The target is a DUF3168 domain-containing protein from Hyphomicrobiales, and the binder is a 75-residue miniprotein.

Target sequence: MPSIETQIWLALKGRVQALVLSPTLPIAWPNETYIPSPTQNYLRVTHVPNVNRRLFIGSTEPHQRIGLLQVDVFAKKNQDASVAAEIAGQVAAWFPTDLRLTYGTVAVRITKAPDVAQAIADDTHWLVPTSVEYECFA

Starting binder, the first reference: HRRERLEYARMMFILRRMARMMRRYFRENGDDGDDGDRREERREFQERIIERLSEIFPGLDFRRRRREIYAILNQ

Predicted complex (target, then binder):
């Protein structure tokens, strides 16, 4: 059975893999090469585990494990601004508060409504950062 | 260069969210008591956040932006 940290990631990854968008978008996964096309919308996923925090005195009791799942929407330029905003809104709705994601021995809980930020532009894409905060007691 | 600017913006956005999470958890645990132990625990969280982000964004120069990063972490 994989480690607790791997189980947390796999629980989060599974939810992202199950994301239903219309149309379906490519996903740039952590630590995998992805070469974006300037004519294609896509998502970029970043997992930021933060810290494990002891809640109980006993050494065998669970820790509070918190972190961030970042799902950045990269929308191609020269589209109405609502295109990127709608994609980000759908991503945020896919991770509602108190959603529980299970894998192996862990249950990961989404702790608040995801934050959808102001767009940031570069040469080829609009980036809309979308942040999903989570916790797990393991 | 231009990709680096976007990566820096992504890093900073993540940093702001992680800093907010840190502040919320220390506030919720009622840590107005022993400032010395609390300051050290907060410093350890800050160091872990920076370590995590440097691993995720290895091409970014965290030393050059140190003032901005710590300004966010110390809010």
């Amino acid at each position: 059975m994989p480690s607790i940290e791997t189980q947390i990631w796999l629980a989060l990854k599974g939810r992202v893999q199950a994301l239903v968008l219309s149309p379906t978008l490519p996903i740039a996964w952590p630590n995998e090469t992805y070469i974006p096309s300037p004519t294609q919308n896509y998502l970029r996923v970043t997992h930021v585990p933060n810290v494990n925090r002891r809640l109980f005195i006993g050494s065998t009791e669970p820790h509070q494990r918190i972190g961030l799942l970042q799902v950045d929407v990269f929308a191609k330029k020269n589209q109405d601004a609502s295109v990127a905003a709608e994609i980000a809104g759908q991503v945020a709705a896919w991770f509602p508060t108190d959603l529980r994601l299970t894998y192996g021995t862990v249950a990961v809980r989404i702790t608040k409504a995801p934050d959808v930020a102001q767009a940031i532009a570069d040469d080829t894409h609009w980036l809309v950062p979308t942040s999903v905060e989570y916790e797990c007691f393991a | 260069h231009r990709r680096e600017r976007l990566e820096y913006a992504r890093m900073m956005f993540i940093l702001r969210r992680m800093a907010r999470m840190m502040r919320r958890y220390f506030r919720e645990n009622g840590d107005d008591g022993d400032d010395g132990d609390r300051r050290e625990e907060r410093r350890e969280f800050q160091e872990r956040i920076i370590e995590r982000l440097s691993e995720i964004f290895p091409g970014l120069d965290f030393r050059r932006r140190r003032r901005e990063i710590y300004a966010i972490l110390n809010q």

The complexes described here were predicted by computer and their binding was judged from those predictions; nothing was measured in a laboratory.

## Trial 1: M21A and Y25N

Both mutations sat on the binder's helix 1. Met21 lay against the target's Ile66, Gly67, Leu68 and Glu133, while Tyr25 covered Gln64 and Ile66. The pair was disfavored by the calculation, and the reference stayed as it was. Ala21 kept only a slight touch on Glu133. Asn25 hydrogen-bonded to Arg53 and Gln64 and still met Ile66. Alanine was probably too small to fill the space methionine had occupied, though the two changes were not tested apart.

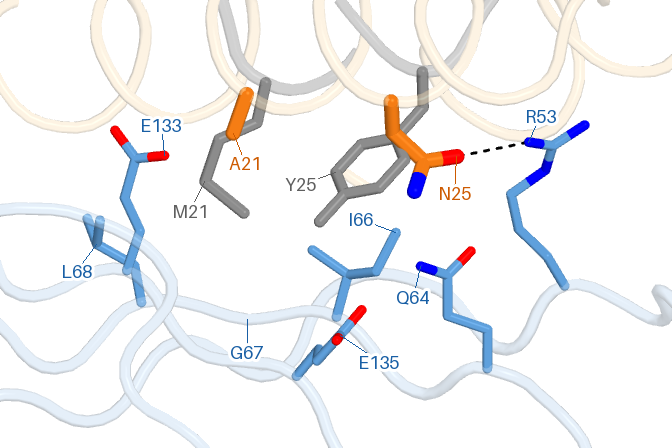
Close-up of M21A and Y25N, with the old side chains gray, the new ones orange and target residues including Arg53, Gln64, Ile66, Leu68 and Glu133 blue. The close-ups each come from a single predicted structure, whose polar contacts are dashed; the text follows the consensus of the predictions, so the two can differ.

## Trial 2: L6R and Y25L

Leu6, near the start of helix 1, rested on the target's Phe74, Ile120, Asp122 and Leu127. Tyr25 was again the second position. This version ranked worse than the reference and was set aside. Arg6 held on to Phe74 and Leu127 and formed a salt bridge with Asp122, whereas Leu25 made only slight contact with Arg53, Gln64 and Ile66. The weakened contact at position 25 may have outweighed the new charge pair, but the trial cannot separate them.

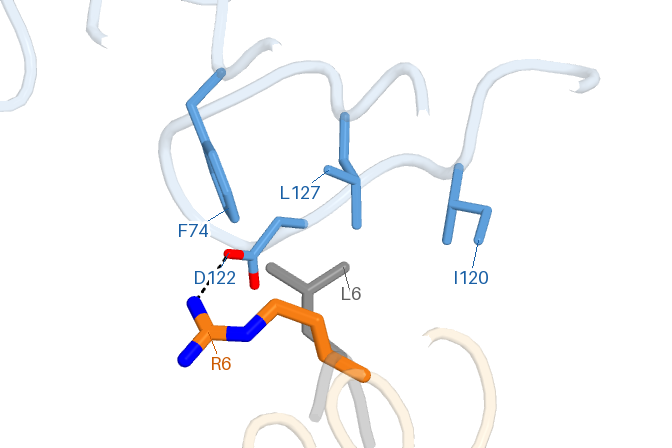
Close-up of L6R, with the target's Phe74, Ile120, Asp122 and Leu127.

## Trial 3: R2S, M21I, Y25S and I49V

Arg2 formed a salt bridge with the target's Asp123, and Met21 and Tyr25 had the contacts already described. Ile49, on helix 2, had no steady contact with the target. The combination was predicted to be helpful, so all four mutations were carried into the new reference. Ser2 kept a hydrogen bond to Asp123, Ile21 lay against Ile66 and Glu133, and Ser25 hydrogen-bonded to Arg53 and Gln64. Val49 only grazed Val51. Small polar Ser25 probably suited its polar neighbors, but no single mutation can claim the gain.

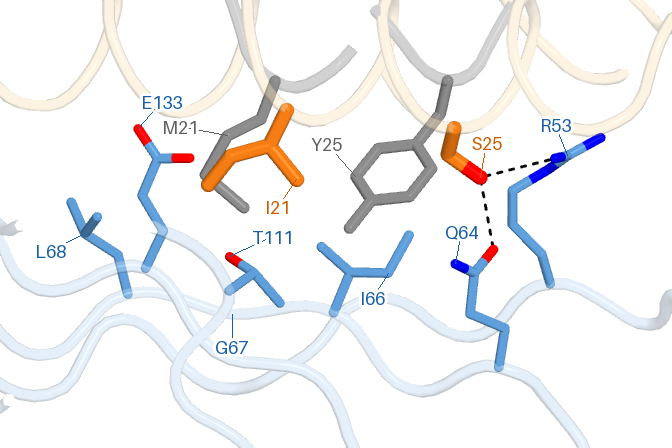
Close-up of M21I and Y25S, with target residues including Arg53, Gln64, Ile66, Leu68 and Glu133.

## Trial 4: E28R and R48N

Glu28, on helix 1, had no steady contact with the target. Arg48, on helix 2, lay along the target's Val51. By the model, the double mutant was less likely to bind, and the reference was kept. Arg28 also found no steady partner, and Asn48 made only slight contact with Asn50 and Val51. Elsewhere, Ser25 lost its side-chain hydrogen bond to Arg53. Asparagine's shorter side chain probably offered Val51 less surface than arginine's.

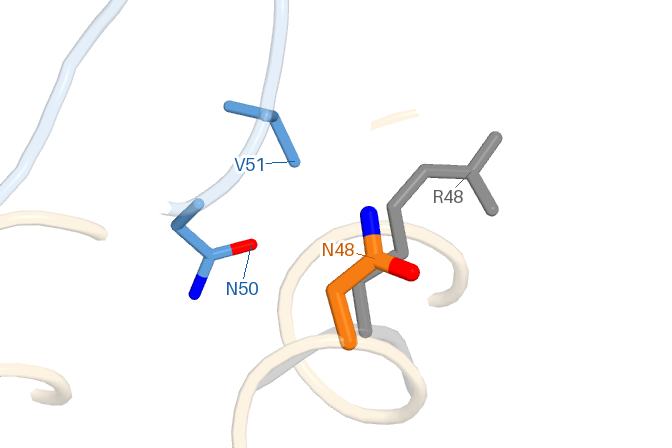
Close-up of R48N, with the target's Asn50 and Val51.

## Trial 5: S2D, R24Y, D31W and R48M

In the reference, Ser2 hydrogen-bonded to the target's Asp123. Arg24 hydrogen-bonded to Thr111 and paired with Glu133, Asp31 in the loop paired with Arg53, and Arg48 lay on Val51. Together the mutations were computed to be strongly unfavorable, and none was kept. Asp2 made only slight contact with Asp122 and Asp123, Tyr24 had no steady contact, Trp31 lay against Arg53, and Met48 grazed Pro49 and Asn50. Charge is the likeliest problem: Asp2 brought a negative group toward two target acids, and Tyr24 gave up a positive one facing Glu133.

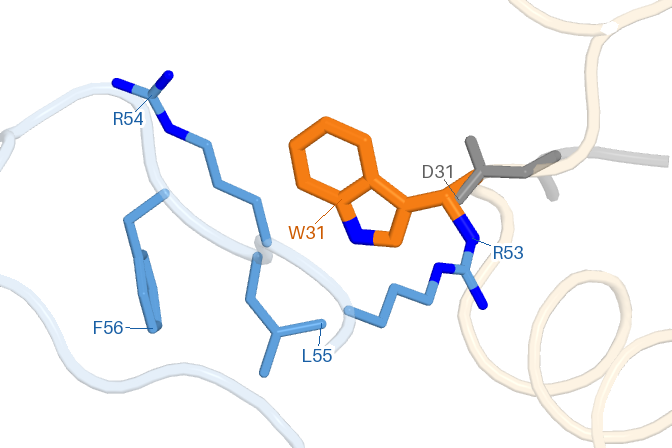
Close-up of D31W, with the target's Arg53, Arg54, Leu55 and Phe56.

## Trial 6: R10L, I14F, S25K and F26Y

All four positions lie on helix 1. Arg10 formed a salt bridge with the target's Asp72, hydrogen-bonded to Thr46 and rested on Leu127. Ile14 sat on Leu68 and Gln70, Ser25 bonded to Arg53 and Gln64, and Phe26 lay on Arg53. The set ranked far worse, leaving the reference unchanged. The model could not place this complex with confidence, so its new contacts cannot be read. Uncharged Leu10 could not have replaced the charge pairing with Asp72, which may be part of the reason.

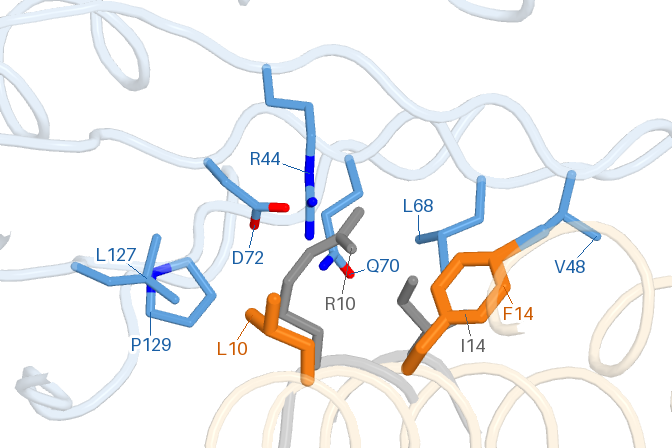
Close-up of R10L and I14F, with target residues including Arg44, Val48, Leu68, Asp72 and Leu127.

## Trial 7: A9L, R17Y, S25Y and R52I

Ala9 touched the target's Ile120. Arg17 lay against Leu68, Asp115 and Ser131 and paired with Asp115. Ser25 bonded to Arg53 and Gln64, and Arg52, on helix 2, rested on Pro49. The model ranked the combination worse, and it was not adopted. Leu9 still touched Ile120, Tyr17 hydrogen-bonded to Asp115 and reached Glu133, Tyr25 returned to Gln64 and Ile66, and Ile52 met Val48 and Pro49. Many contacts survived, but neutral Tyr17 could not match arginine's charge beside Asp115, a plausible cost.

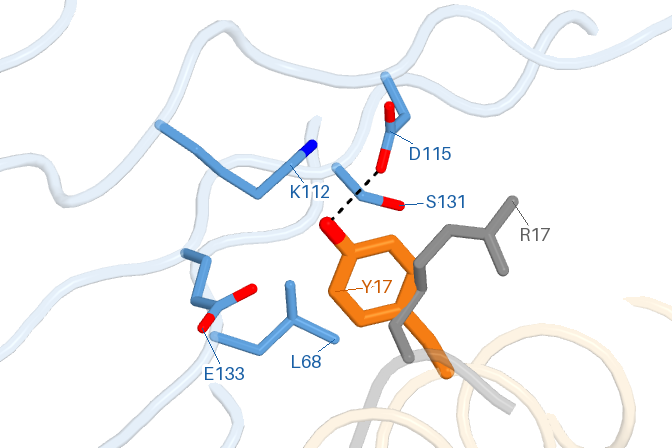
Close-up of R17Y, with the target's Leu68, Lys112, Asp115, Ser131 and Glu133.

## Trial 8: L6R and F13I

L6R was tried again, now in the improved background. Leu6 touched the target's Phe74, Asp122 and Leu127, and Phe13 lay across Gln70, Ala117, Pro129 and Ser131. This pair was favored by the calculation, and both mutations entered the reference. Arg6 paired with Asp122 while covering Phe74, Ile120 and Leu127; Ile13 kept only Pro129. The new charge pair probably more than repaid the contacts lost at position 13, although the mutations were not tested separately.

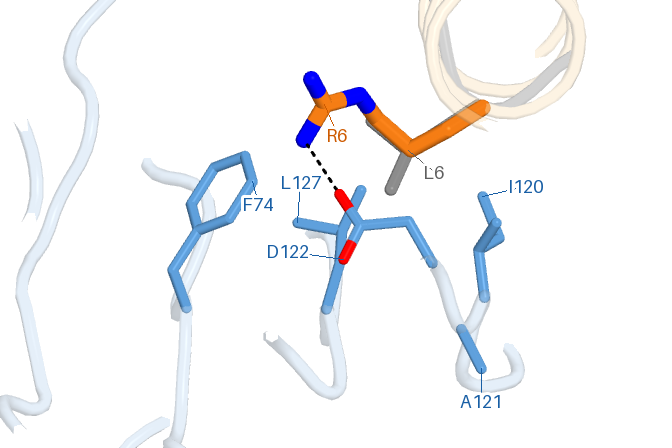
Close-up of L6R, with the target's Phe74, Ile120, Ala121, Asp122 and Leu127.

## Trial 9: R20K and F45P

Arg20, on helix 1, paired with the target's Asp115 and Glu133 despite having Lys112 close by. Phe45, on helix 2, covered Val51 and Ile66. Replacing them was predicted to be harmful, and the reference stood. Neither Lys20 nor Pro45 kept a steady contact, and Ser25 lost its hydrogen bonds to Arg53 and Gln64. Proline has no aromatic ring and generally fits poorly within a helix, which may explain part of the decline.

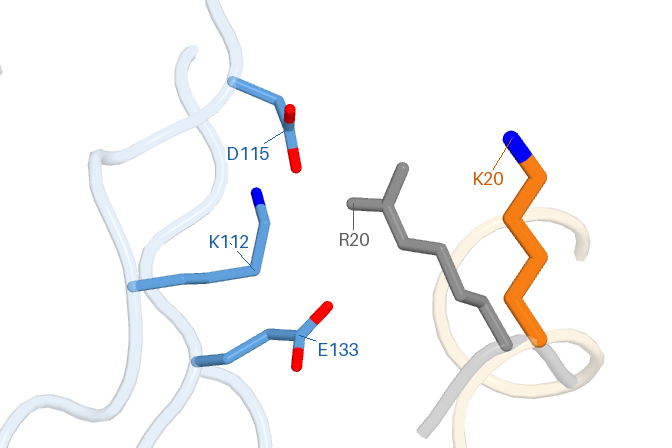
Close-up of R20K, with the target's Lys112, Asp115 and Glu133.

## Trial 10: R17K, M18A, R24D and F26W

Arg17 paired with the target's Asp115, Met18 lay on Val48, and Phe26 lay on Arg53. Arg24 now made only slight contact with Thr111, Lys112 and Glu133. The set was computed to be highly unfavorable and was dropped. Lys17 retained its salt bridge, Ala18 made a backbone hydrogen bond to Asn50, and Asp24 and Trp26 had no steady contact. Asp24 probably hurt by placing a negative charge near Glu133, though four mutations share the result.

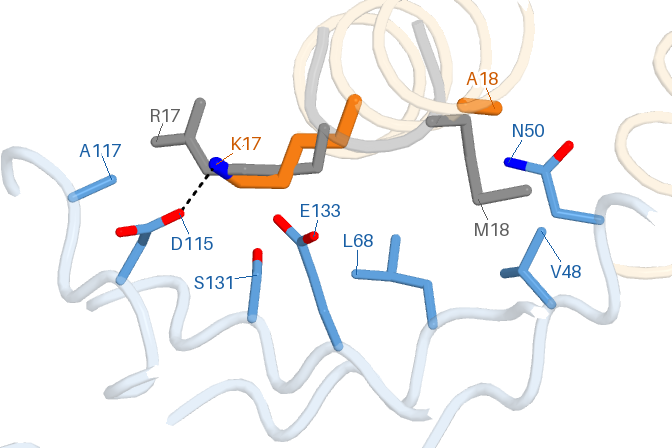
Close-up of R17K and M18A, with target residues including Val48, Asn50, Leu68, Asp115 and Glu133.

## Trial 11: S25L, E41A, R48N and V49T

Ser25 bonded to the target's Arg53 and Gln64, Glu41 on helix 2 paired with Arg53, and Arg48 lay on Val51. Val49 had no steady contact. The model judged the group harmless, ranking it about level with the reference, which was retained. Leu25 lay against Arg53 and Ile66, Ala41 touched nothing steadily, Asn48 still met Val51, and Thr49 hydrogen-bonded to Asn50. The new contacts may have offset the lost polar ones, so Glu41's salt bridge was not shown to be essential.

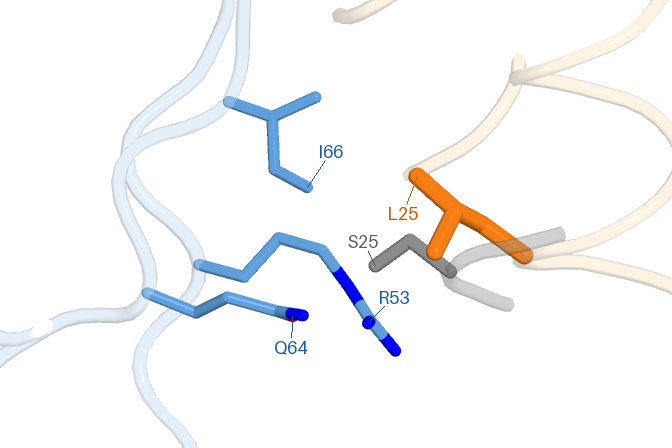
Close-up of S25L, with the target's Arg53, Gln64 and Ile66.

## Trial 12: A9G, R10W, R24W and R48Y

Ala9 touched the target's Ile120, Arg10 paired with Asp72 and bonded to Thr46, Arg24 made slight contact near Glu133, and Arg48 lay on Val51. By the model, this version was much less likely to bind, and the reference did not change. The predicted placement was too uncertain for contacts to be read. As with leucine in trial 6, Trp10 lacked the positive charge to pair with Asp72, a possible contributor.

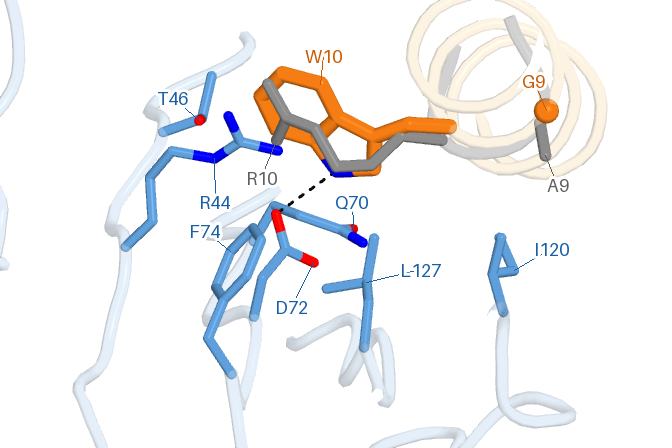
Close-up of A9G and R10W, with target residues including Arg44, Thr46, Asp72, Ile120 and Leu127.

## Trial 13: I14E, N29D, E41I and V49L

Ile14 sat against the target's Val48, Leu68 and Gln70. Asn29, late in helix 1, touched Leu55, Glu41 paired with Arg53, and Val49 had no steady contact. The combination ranked far worse and was rejected. Again the complex could not be placed reliably. Glu14 would have put a charge where the target offers mainly greasy side chains, a likely but unisolated cause.

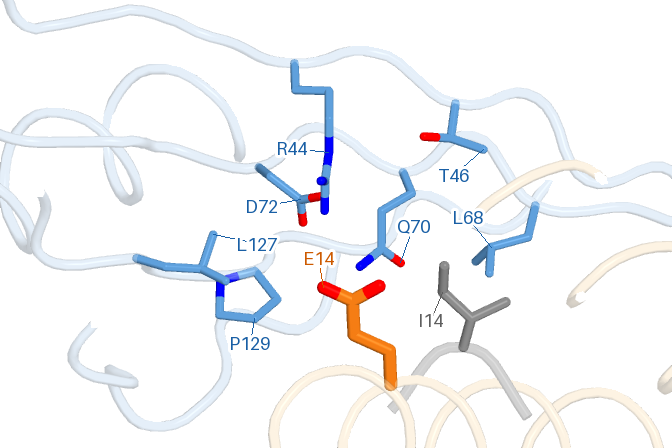
Close-up of I14E, with target residues including Arg44, Leu68, Gln70, Asp72 and Leu127.

## Trial 14: R6F, I13W, F26H and F45T

Arg6 paired with the target's Asp122 and covered its greasy neighbors, Ile13 touched Pro129, Phe26 lay on Arg53, and Phe45 covered Val51 and Ile66. These replacements were disfavored by the calculation, so the reference survived. Phe6 kept the greasy contacts, and Trp13 spread over Asp115, Val116, Ala117 and Pro129 and hydrogen-bonded to Ser131. His26 had no steady contact, and Thr45 barely reached Val51. More contact at position 13 did not rescue the set; losing Arg6's charge beside Asp122 may have mattered.

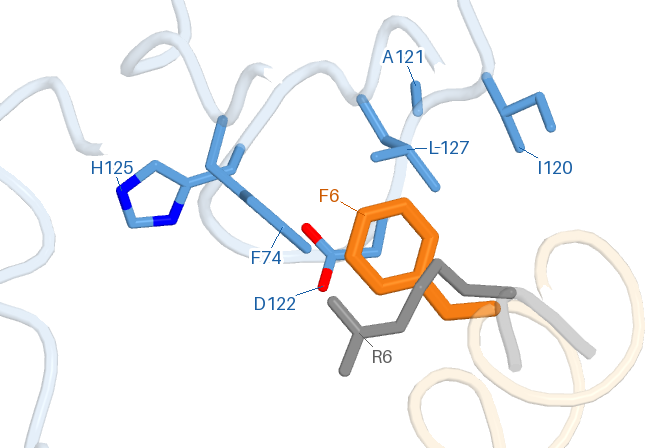
Close-up of R6F, with target residues including Phe74, Ile120, Asp122 and Leu127.

## Trial 15: R17K and D31Y

Arg17 paired with the target's Asp115 and lay on Leu68 and Ser131, while Asp31 paired with Arg53. The double mutant was predicted to be harmful and was not carried forward. Lys17 kept the salt bridge and its neighbors, but Tyr31 had no steady contact. The loss of Asp31's salt bridge is a tempting explanation, yet trial 11 lost it too without dropping in rank. The contacts do not settle the cause.

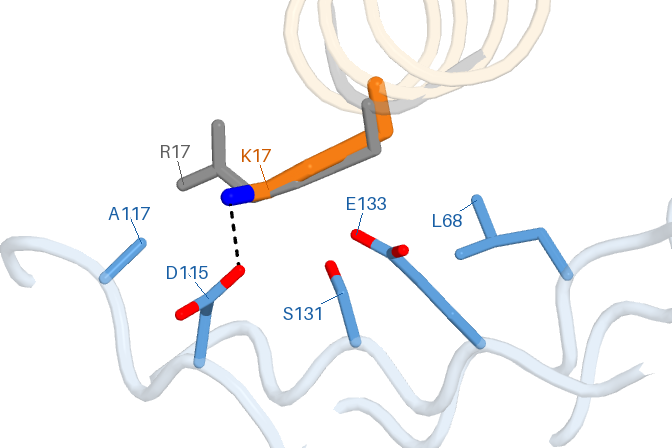
Close-up of R17K, with the target's Leu68, Asp115, Ala117, Ser131 and Glu133.

## Trial 16: R20N, E41Q, E44Q and V49Q

Arg20 paired with the target's Asp115 and Glu133, and Glu41 with Arg53. Glu44 and Val49, also on helix 2, had no steady contacts. The group ranked far worse, and the reference remained. Asn20, Gln41 and Gln44 made no steady contact, while Gln49 met Asn50. Neutral Asn20 could not replace arginine's charge between two target acids, the most plausible single reason.

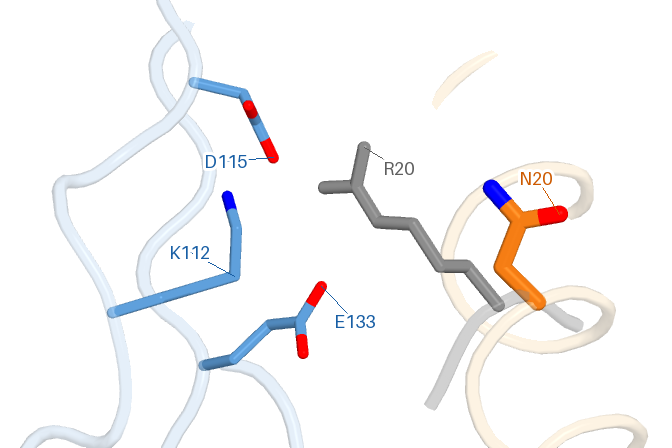
Close-up of R20N, with the target's Lys112, Asp115 and Glu133.

## The best design and what this target wants

The reference set in trial 8 was the overall best. It differs from the start by R2S, L6R, F13I, M21I, Y25S and I49V.

Best design: HSRERREYARMMIILRRMARIMRRSFRENGDDGDDGDRREERREFQERVIERLSEIFPGLDFRRRRREIYAILNQ

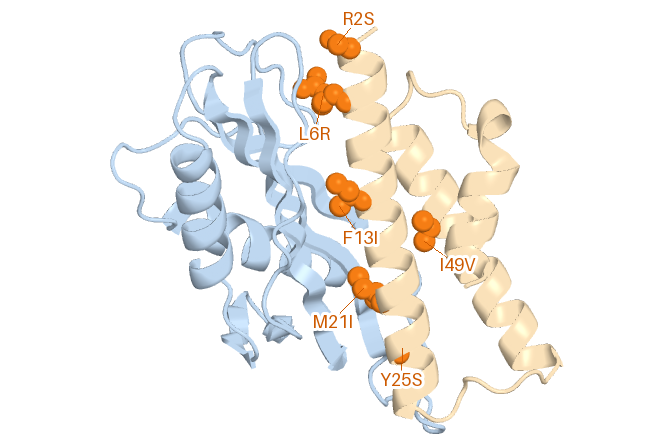
The whole final complex, with the target pale blue, the binder pale orange and the side chains that differ from the start shown as orange spheres.

The predictions favor a binder whose helix 1 carries most of the interface, matching positive side chains to the target's acids. Arginine is the choice they support at position 6 for Asp122, at 10 for Asp72, at 17 for Asp115, and at 20 for Asp115 and Glu133. Lysine at 17 or 20 appeared only in sets that ranked worse, even though Lys17 kept its salt bridge. At position 24, tyrosine, aspartate and tryptophan all appeared in sets that fell far behind, so keeping arginine is the cautious choice.

Between these charges, the target wants greasy side chains of fitting size: isoleucine at 14, and isoleucine rather than alanine at 21. Phenylalanine is best kept at 26, facing Arg53, and at 45, facing Val51 and Ile66. Serine at 25 has the best support, though leucine was tolerated in one set.

Helix 2 gives a less certain lesson. Arginine at 48 was never improved upon, but asparagine there, alanine at 41 and threonine at 49 were together harmless. What to avoid is clearer: negative charge near Asp122, Asp123 or Glu133, neutral replacements for the arginines that face acids, and proline within helix 2. Since most mutations were tested in groups, these are preferences to test singly, not rules.